The starting design is a 63-residue minibinder that lays two helices against a bacterial acylphosphatase. Every effect on binding described here, like every structure, is computed and has not been measured.

Target: METRCYTVTGRVQGVGFRFTARQTARKLEIKGWVRNNPDGSVTVLAHAERHALDALESFLQRGPYGARVDGVDVEIVENTDVGEEFHVRH

Starting design: DIEEFKDDTEDFLEGAEYKIKEIYKAVKNGSDESVLFKILSPFLTYIKDFKESLQDYAKKAFA

Here is the predicted structure of the unmutated complex.
Amino acid sequence: METRCYTVTGRVQGVGFRFTARQTARKLEIKGWVRNNPDGSVTVLAHAERHALDALESFLQRGPYGARVDGVDVEIVENTDVGEEFHVRH
Amino acid sequence: DIEEFKDDTEDFLEGAEYKIKEIYKAVKNGSDESVLFKILSPFLTYIKDFKESLQDYAKKAFA
């Protein structure tokens, strides 16, 4: 289990990105959250087994239909207090 | 809980509006059937995911 913090840039707000990311994370049993940033990017904090995180990362690089993902920045983080679910954060 | 469902609904609706406008543009531009199916199939999945979110909320509310 590890925790990754993704920063996704592009046309990724207003296109159903947060909703689709949350449904994807729930299906993969990933804990964490997703948030729209003021600069137009999206932050995804995810805690799970590595294979689940790799699957989420592949989704983030593609984006849901209608999104244009210009970049996915990843940082491995430690001692992150994630809850027991994956939710939208504001 | 209800707050998470509200967030899901708001995010869903915002994305749905965007996606419906994209479908309309494709139809208006005379896209062929294979292009239209590539757009419609992901939209149907998007709708299905919201239906599942609604069902999950209902289960929690009555559990």
């Amino acid at each position: 289990m590890e925790t990754r913090c993704y920063t996704v840039t592009g046309r990724v707000q207003g296109v159903g990105f947060r909703f689709t990311a949350r449904q994807t994370a729930r299906k993969l049993e990933i804990k964490g959250w997703v948030r729209n940033n003021p600069d137009g990017s999206v932050t995804v904090l995810a805690h799970a087994e590595r294979h689940a995180l790799d699957a989420l990362e592949s989704f983030l690089q593609r984006g849901p239909y209608g999104a244009r993902v210009d970049g996915v920045d990843v940082e491995i983080v430690e001692n992150t207090d994630v809850g027991e679910e994956f939710h939208v954060r504001h | 809980d209800i707050e998470e469902f509200k967030d899901d609904t708001e995010d869903f609706l915002e994305g749905a509006e965007y996606k419906i406008k994209e479908i309309y543009k494709a139809v208006k531009n005379g896209s062929d059937e294979s292009v239209l199916f590539k757009i419609l199939s992901p939209f149907l999945t998007y709708i299905k995911d919201f239906k599942e979110s609604l069902q999950d909320y209902a289960k929690k509310a009555f559990a």

Binder F12, Y46 and F50 gather around target F19, which sits in a helix. Nearby, binder E4, D8, D11, D49 and D56 form salt bridges with the target's R18, R22, R26 and K27. Further along, binder Y18, K19, I39 and P42 meet the target loops carrying V15, Y65 and G66. Edit positions always refer to the binder, and the starting design is the first running best.

## Variant 1

What follows from F to D at position 50 and D to P at position 56, both in the second helix?

Result: Predicted affinity falls steeply, and no reliable pose emerges. Binder F50 had rested on target F19, and binder D56 had paired with target R26. A charge beside an aromatic ring and a helix-disrupting proline are both plausible causes.

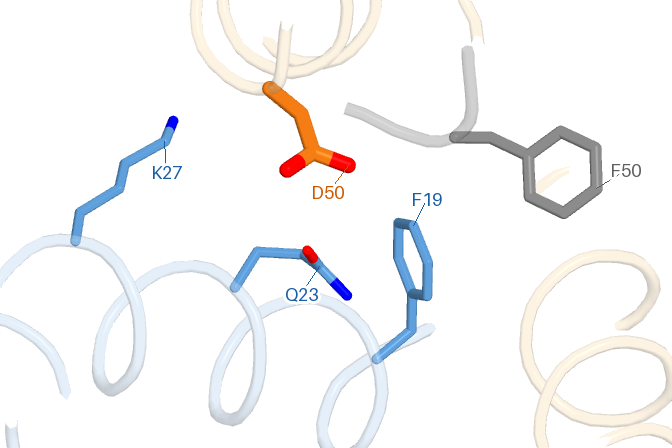
F to D at position 50, overlaid on the earlier pose near target F19, Q23 and K27, with the old side chain gray, the new one orange and target residues blue. Here and below, any dashes link polar atoms that lie close in one sampled model; the discussion ignores those that don't recur across predictions.

## Variant 2

How does the design fare with E to G at position 4, Y to F at position 18 and D to M at position 49?

Result: It comes out ahead in the prediction and becomes the running best. Binder G4 replaces a salt bridge to target R22 with a backbone hydrogen bond, and removes a negative charge near target E85. Binder F18 loses the tyrosine's hydrogen bonds but stays against target V15 and G66. Binder M49 gives up a salt bridge to target K27 and lies along F19, T20 and Q23, while binder D8 gains polar links to target Q23 and R26. Less repulsion and more nonpolar contact may both help, but the edits cannot be separated.

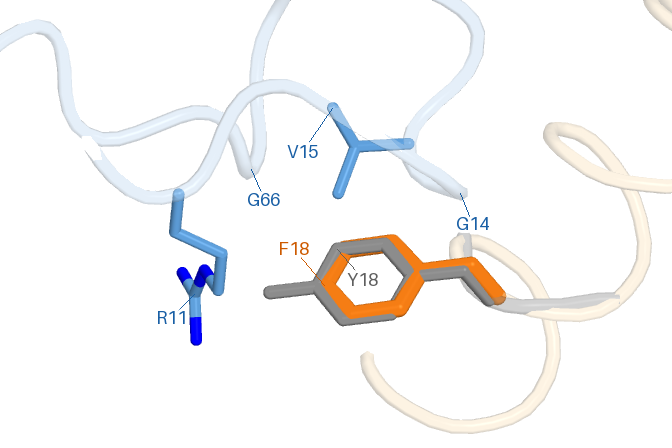
Y to F at position 18, with target R11, G14, V15 and G66.

## Variant 3

What comes of S to V at position 53 and K to R at position 60, late in the second helix?

Result: Predicted affinity rises, and both edits are carried forward. Binder S53 only grazed target Q23 and R26, whereas V53 sits against target F19. Binder R60 has no lasting contact here, where the lysine brushed target E85. Added nonpolar cover for F19 is the likelier explanation, though it is not tested alone.

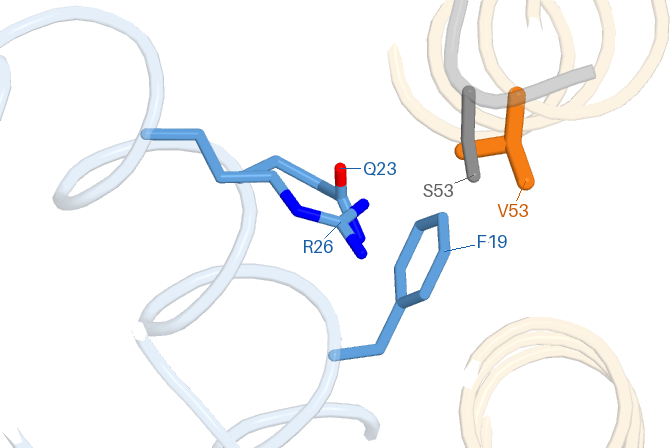
S to V at position 53, with target F19, Q23 and R26.

## Variant 4

How do F to H at position 12, E to R at position 14 and F to I at position 50 play out?

Result: The variant comes out far behind in the prediction, with no dependable placement on the target. Both binder phenylalanines had touched target F19, and binder E14 had lain against target G14. Disturbing the aromatic cluster could be responsible, as could adding positive charge near an arginine-rich surface.

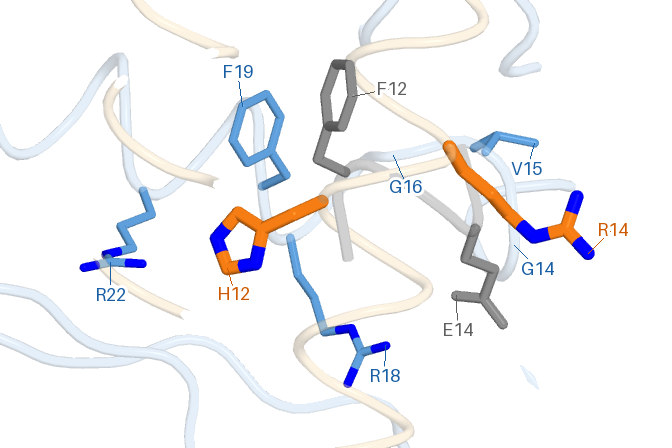
E to R at position 14 and F to H at position 12, with target G14, V15, G16, R18 and F19.

## Variant 5

What happens with F to V at position 12 and M to V at position 49, one in each helix?

Result: Predicted affinity falls sharply, and the binder's position becomes uncertain. Both original residues had contacted target F19. Valine is nonpolar too, but it is short and branched, so it probably cannot fill the same space.

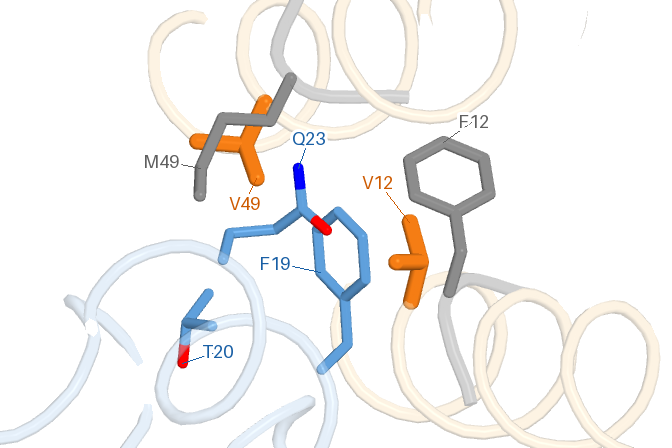
M to V at position 49 and F to V at position 12, with target F19, T20 and Q23.

## Variant 6

Where do D to Y at position 11 and F to E at position 18, both in the first helix, leave the design?

Result: It lands far behind in the prediction and lacks a trustworthy pose. Binder D11 had touched target F19 and paired with target R18, while binder F18 had covered target V15 and G66. Tyrosine may crowd the first site, and glutamate may suit the second poorly.

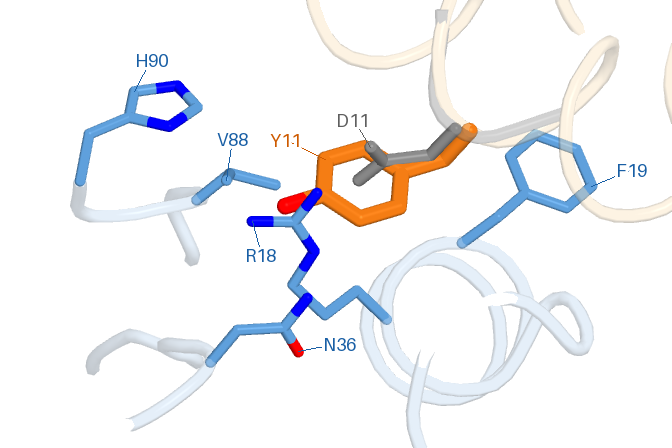
D to Y at position 11, overlaid on the earlier pose near target R18, F19, N36, V88 and H90.

## Variant 7

What is the effect of F to Y at position 18 with K to E at position 38?

Result: Predicted affinity holds about level, and the running best stays. Binder Y18 keeps the ring on target V15 and G66 and regains a hydrogen bond to the G66 backbone. Binder E38 loses the lysine's faint touch on target Y65. Unless the edits offset each other, the hydroxyl matters little.

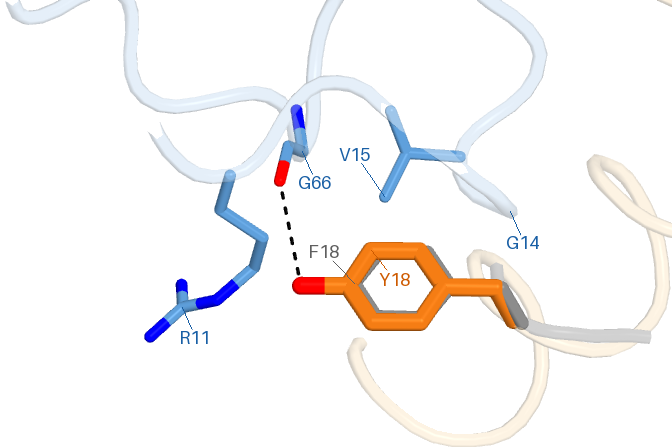
F to Y at position 18, with target R11, G14, V15 and G66.

## Variant 8

How does the design respond to D to S at position 11 and E to I at position 14?

Result: It comes out behind in the prediction. Binder S11 still touches target F19 but loses target R18, and binder I14 meets target G14 as the glutamate did. Binder G4's hydrogen bond to target R22 disappears, while binder D56 pairs with target R26. Removing both acids near target R18 may leave its charge without a partner.

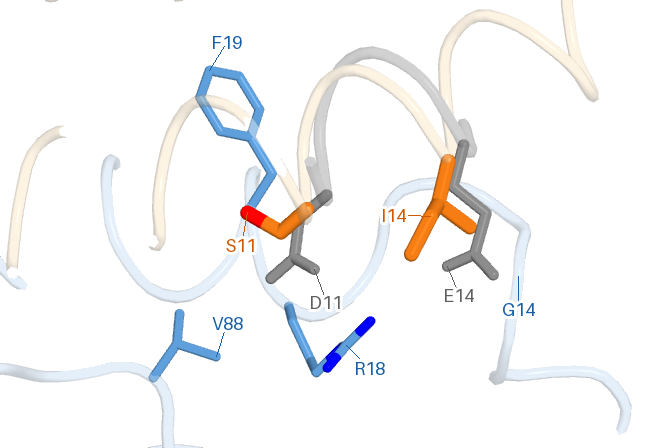
D to S at position 11 and E to I at position 14, with target G14, R18, F19 and V88.

## Variant 9

What do D to E at position 11 and M to I at position 49 do?

Result: Predicted affinity falls. Binder E11 keeps the salt bridge to target R18 and reaches target V88, and binder E14 also pairs with R18. However, binder I49 misses target T20, binder D8 leaves target F19, and binder G4 loses its bond to target R22. These losses may outweigh the gains, with neither edit singled out.

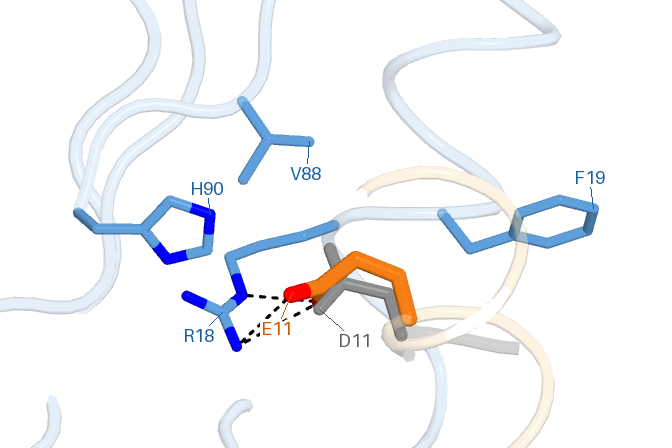
D to E at position 11, with target R18, F19, V88 and H90.

## Variant 10

What follows from D to S at position 8, F to L at position 18 and V to L at position 53?

Result: The variant comes out far behind in the prediction. Binder S8 loses the aspartate's salt bridges to target R22 and R26 and its hydrogen bond to Q23. Binder L18 touches target V15 but no longer G66, while binder L53 stays on target F19. The missing charge and missing ring are the likeliest costs.

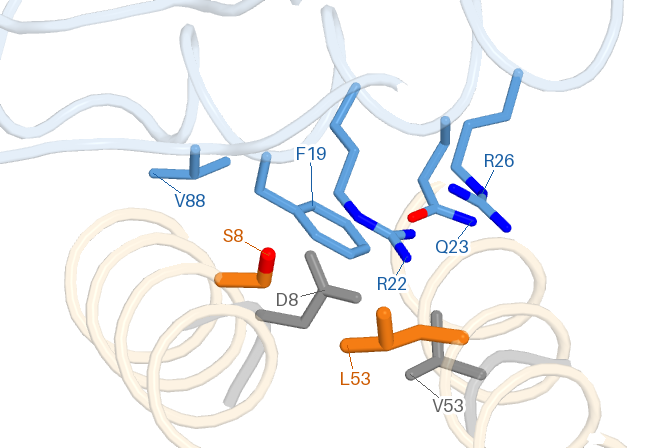
D to S at position 8 and V to L at position 53, with target F19, R22, Q23, R26 and V88.

## Variant 11

How does the first helix take G to Q at position 4, D to Y at position 8 and E to L at position 14?

Result: Predicted affinity falls a long way. Binder Q4 hydrogen-bonds to target H87 in place of the glycine's bond to R22, and binder L14 scarcely reaches target G14. Binder Y8 lies against target F19, R22 and V88 but cannot form salt bridges. As in variant 10, this suggests that the target's arginines favor an acid at position 8.

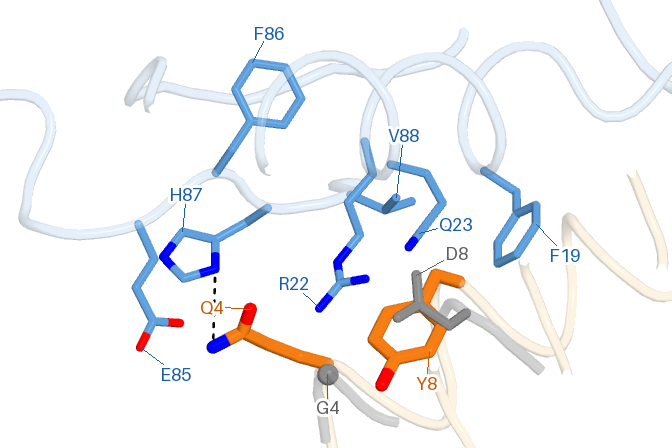
D to Y at position 8 and G to Q at position 4, with target F19, R22, Q23, E85, H87 and V88.

## Variant 12

What comes of D to E at position 11, F to L at position 12 and I to V at position 39?

Result: These conservative edits put the design far behind in the prediction, without a settled pose. Binder E11 was compatible with a pose in variant 9. Suspicion therefore falls more on losing binder F12's ring against target F19, or on shortening binder I39 beside target Y65.

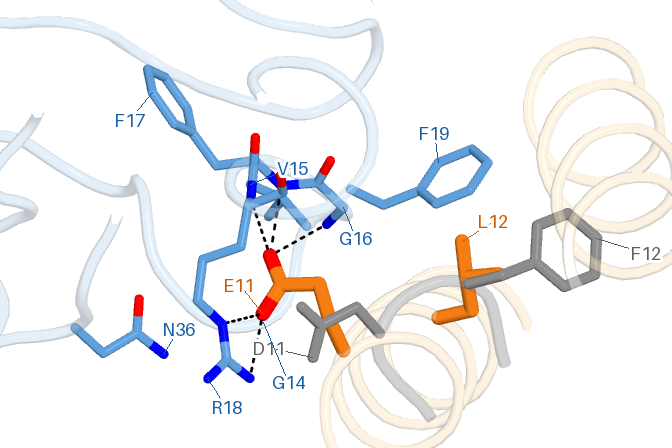
D to E at position 11 and F to L at position 12, with target G14, V15, G16, R18 and F19.

## Variant 13

What happens with S to E at position 34 and K to N at position 48, in the second helix?

Result: Predicted affinity is essentially unchanged, and neither edit is kept. Neither position holds a lasting target contact before or after, which probably explains why changing their charge matters so little.

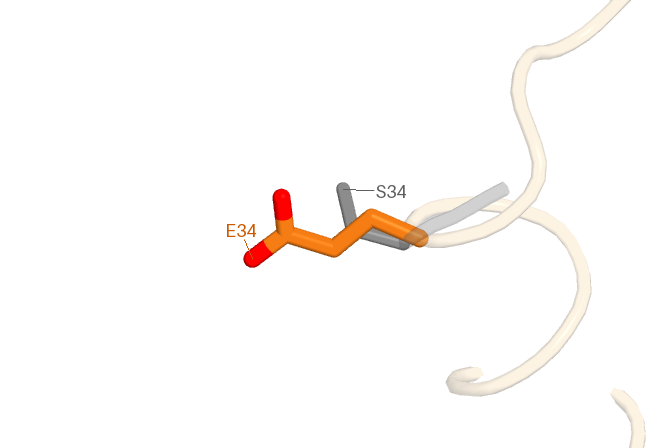
S to E at position 34, with no target residue near enough to draw.

## Variant 14

How does the design fare with D to E at position 11 and F to V at position 12?

Result: Predicted affinity falls drastically, and no convincing pose remains. The original residues had both touched target F19. Every variant replacing binder F12 has lost its pose, whereas binder E11 can retain one. That points to the ring at position 12, although it is never changed alone.

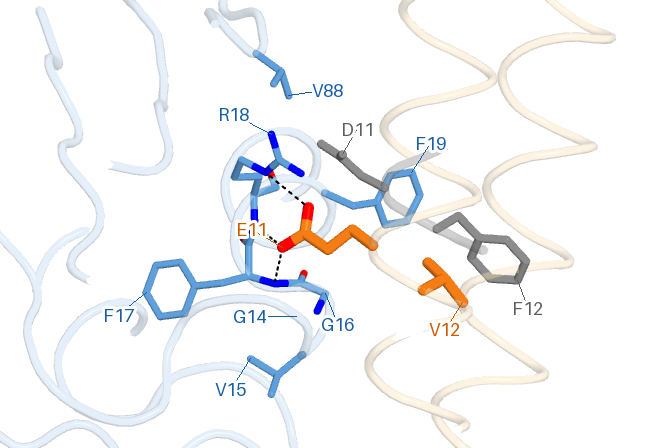
D to E at position 11 and F to V at position 12, with target G16, R18, F19 and V88.

## Variant 15

What is the effect of D to E at position 11, F to I at position 18 and I to F at position 39?

Result: The variant finishes far behind in the prediction. Binder E11 still pairs with target R18, but binder I18 touches target G14 instead of V15 and G66, and binder F39 loses hold of target Y65. New salt bridges, from binder E14 to target R18 and binder E22 to target R11, apparently cannot make up for the poorer fit against these loops.

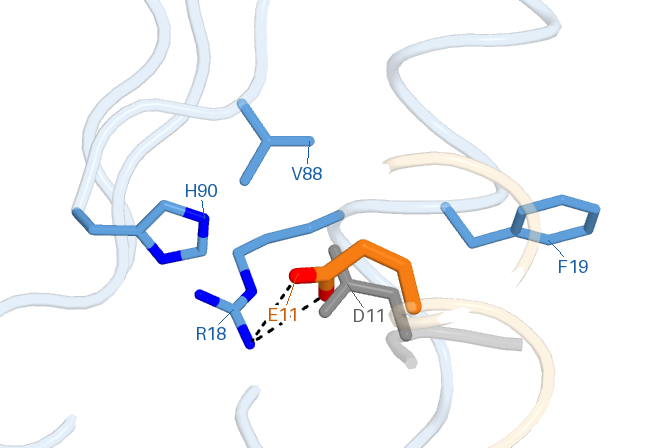
D to E at position 11, with target R18, F19, V88 and H90.

## Variant 16

Where do D to A at position 11 and K to M at position 19 leave the design?

Result: It comes out ahead in the prediction, and both edits join the running best. Binder A11 fits against target R18, F19 and V88, while binder E14 takes over the salt bridge to R18. Binder M19 trades hydrogen bonds to the backbone of target V15 and Y65 for side-chain packing on Y65, which binder F18 and E22 now also contact. Binder G4 and D8 lose some contacts. The gain may come from enclosing target Y65, from taking a charge away from target F19, or from both.

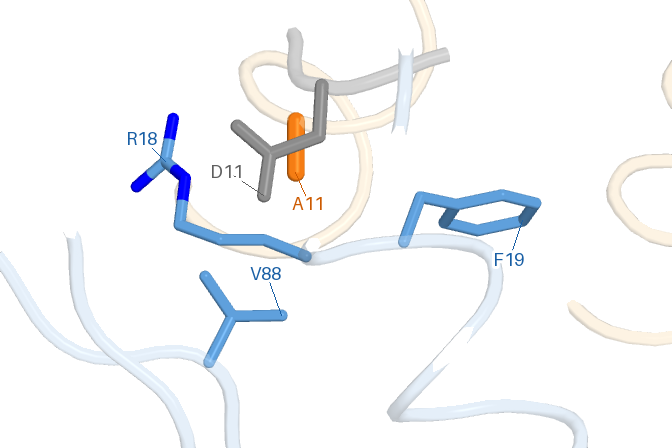
D to A at position 11, with target R18, F19 and V88.

## Variant 17

What do E to Q at position 3, A to L at position 11 and P to S at position 42 do?

Result: Predicted affinity falls. Binder Q3 has no regular target contact, and binder L11 and S42 keep their predecessors' partners. Elsewhere, binder F18 and E22 lose contacts with target Y65, binder D8 shifts toward target Q23 and R26, and binder D1 nears the like charge of target E85. The fit may have shifted unfavorably.

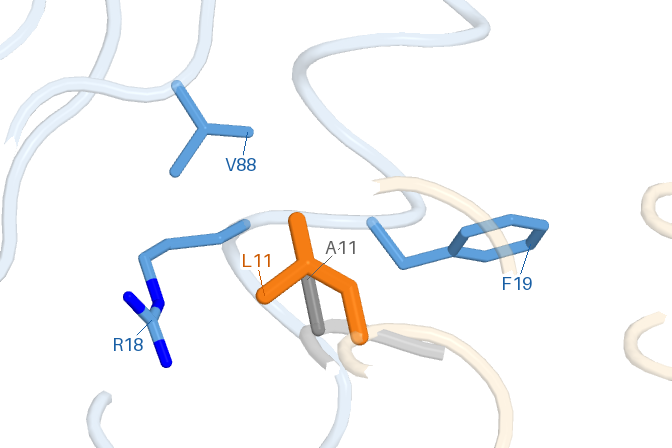
A to L at position 11, with target R18, F19 and V88.

## Variant 18

What follows from just A to L at position 11 and P to S at position 42?

Result: This variant also comes out behind in the prediction, so the edit at position 3 is not needed for a decline. Binder F18 and E22 again lose contacts with target Y65, although binder K38 gains one. The bulkier leucine may displace the helix, or losing proline may alter the shape beside Y65.

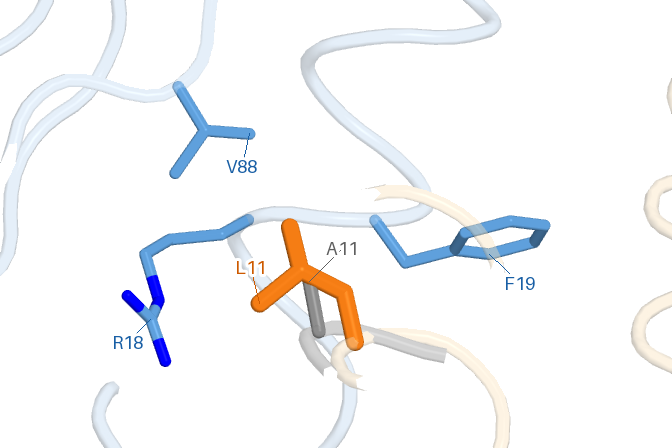
The A to L edit at position 11 beside target R18, F19 and V88.

## What the target wants

The best design overall is variant 16, which comes out far ahead of the start in the prediction and has a confidently modelled interface. It carries G4, A11, F18, M19, M49, V53 and R60.

Final design: DIEGFKDDTEAFLEGAEFMIKEIYKAVKNGSDESVLFKILSPFLTYIKMFKEVLQDYAKRAFA

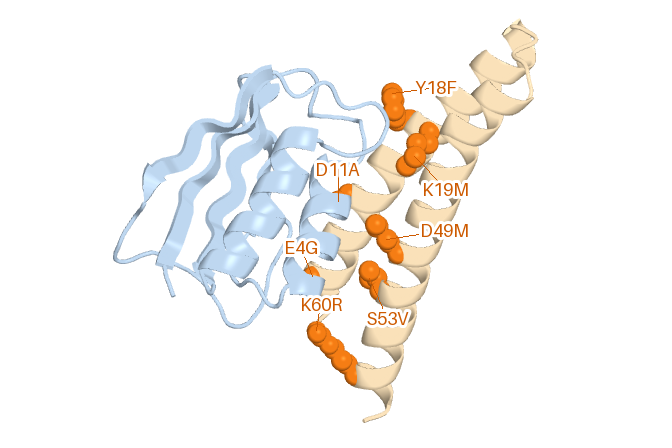
The whole final complex, with the target pale blue, the binder pale orange and side chains that differ from the start as orange spheres.

The predictions favor nonpolar cover around target F19, supplied by aromatic rings at binder positions 12, 46 and 50, methionine at 49, valine at 53 and a small alanine at 11. At the target loops carrying V15, Y65 and G66, they favor an aromatic ring at binder position 18, either F or Y, with binder M19, E22, I39 and P42 surrounding Y65. Around these patches, they favor acids at binder positions 8 and 14 to meet target R22 and R18. Binder R60 pairs with target E85 in the final model but also lies near the like charge of target R26, so its value is uncertain.

Since these edits were all tried in combination, the cautions are inferences. The predictions argue against replacing the rings at binder positions 12 and 50, putting a nonaromatic residue at 18, removing the acid at 8, using a short branched residue at 49 or adding bulk at 11. Positions 34 and 48, away from the interface, appear more tolerant of change.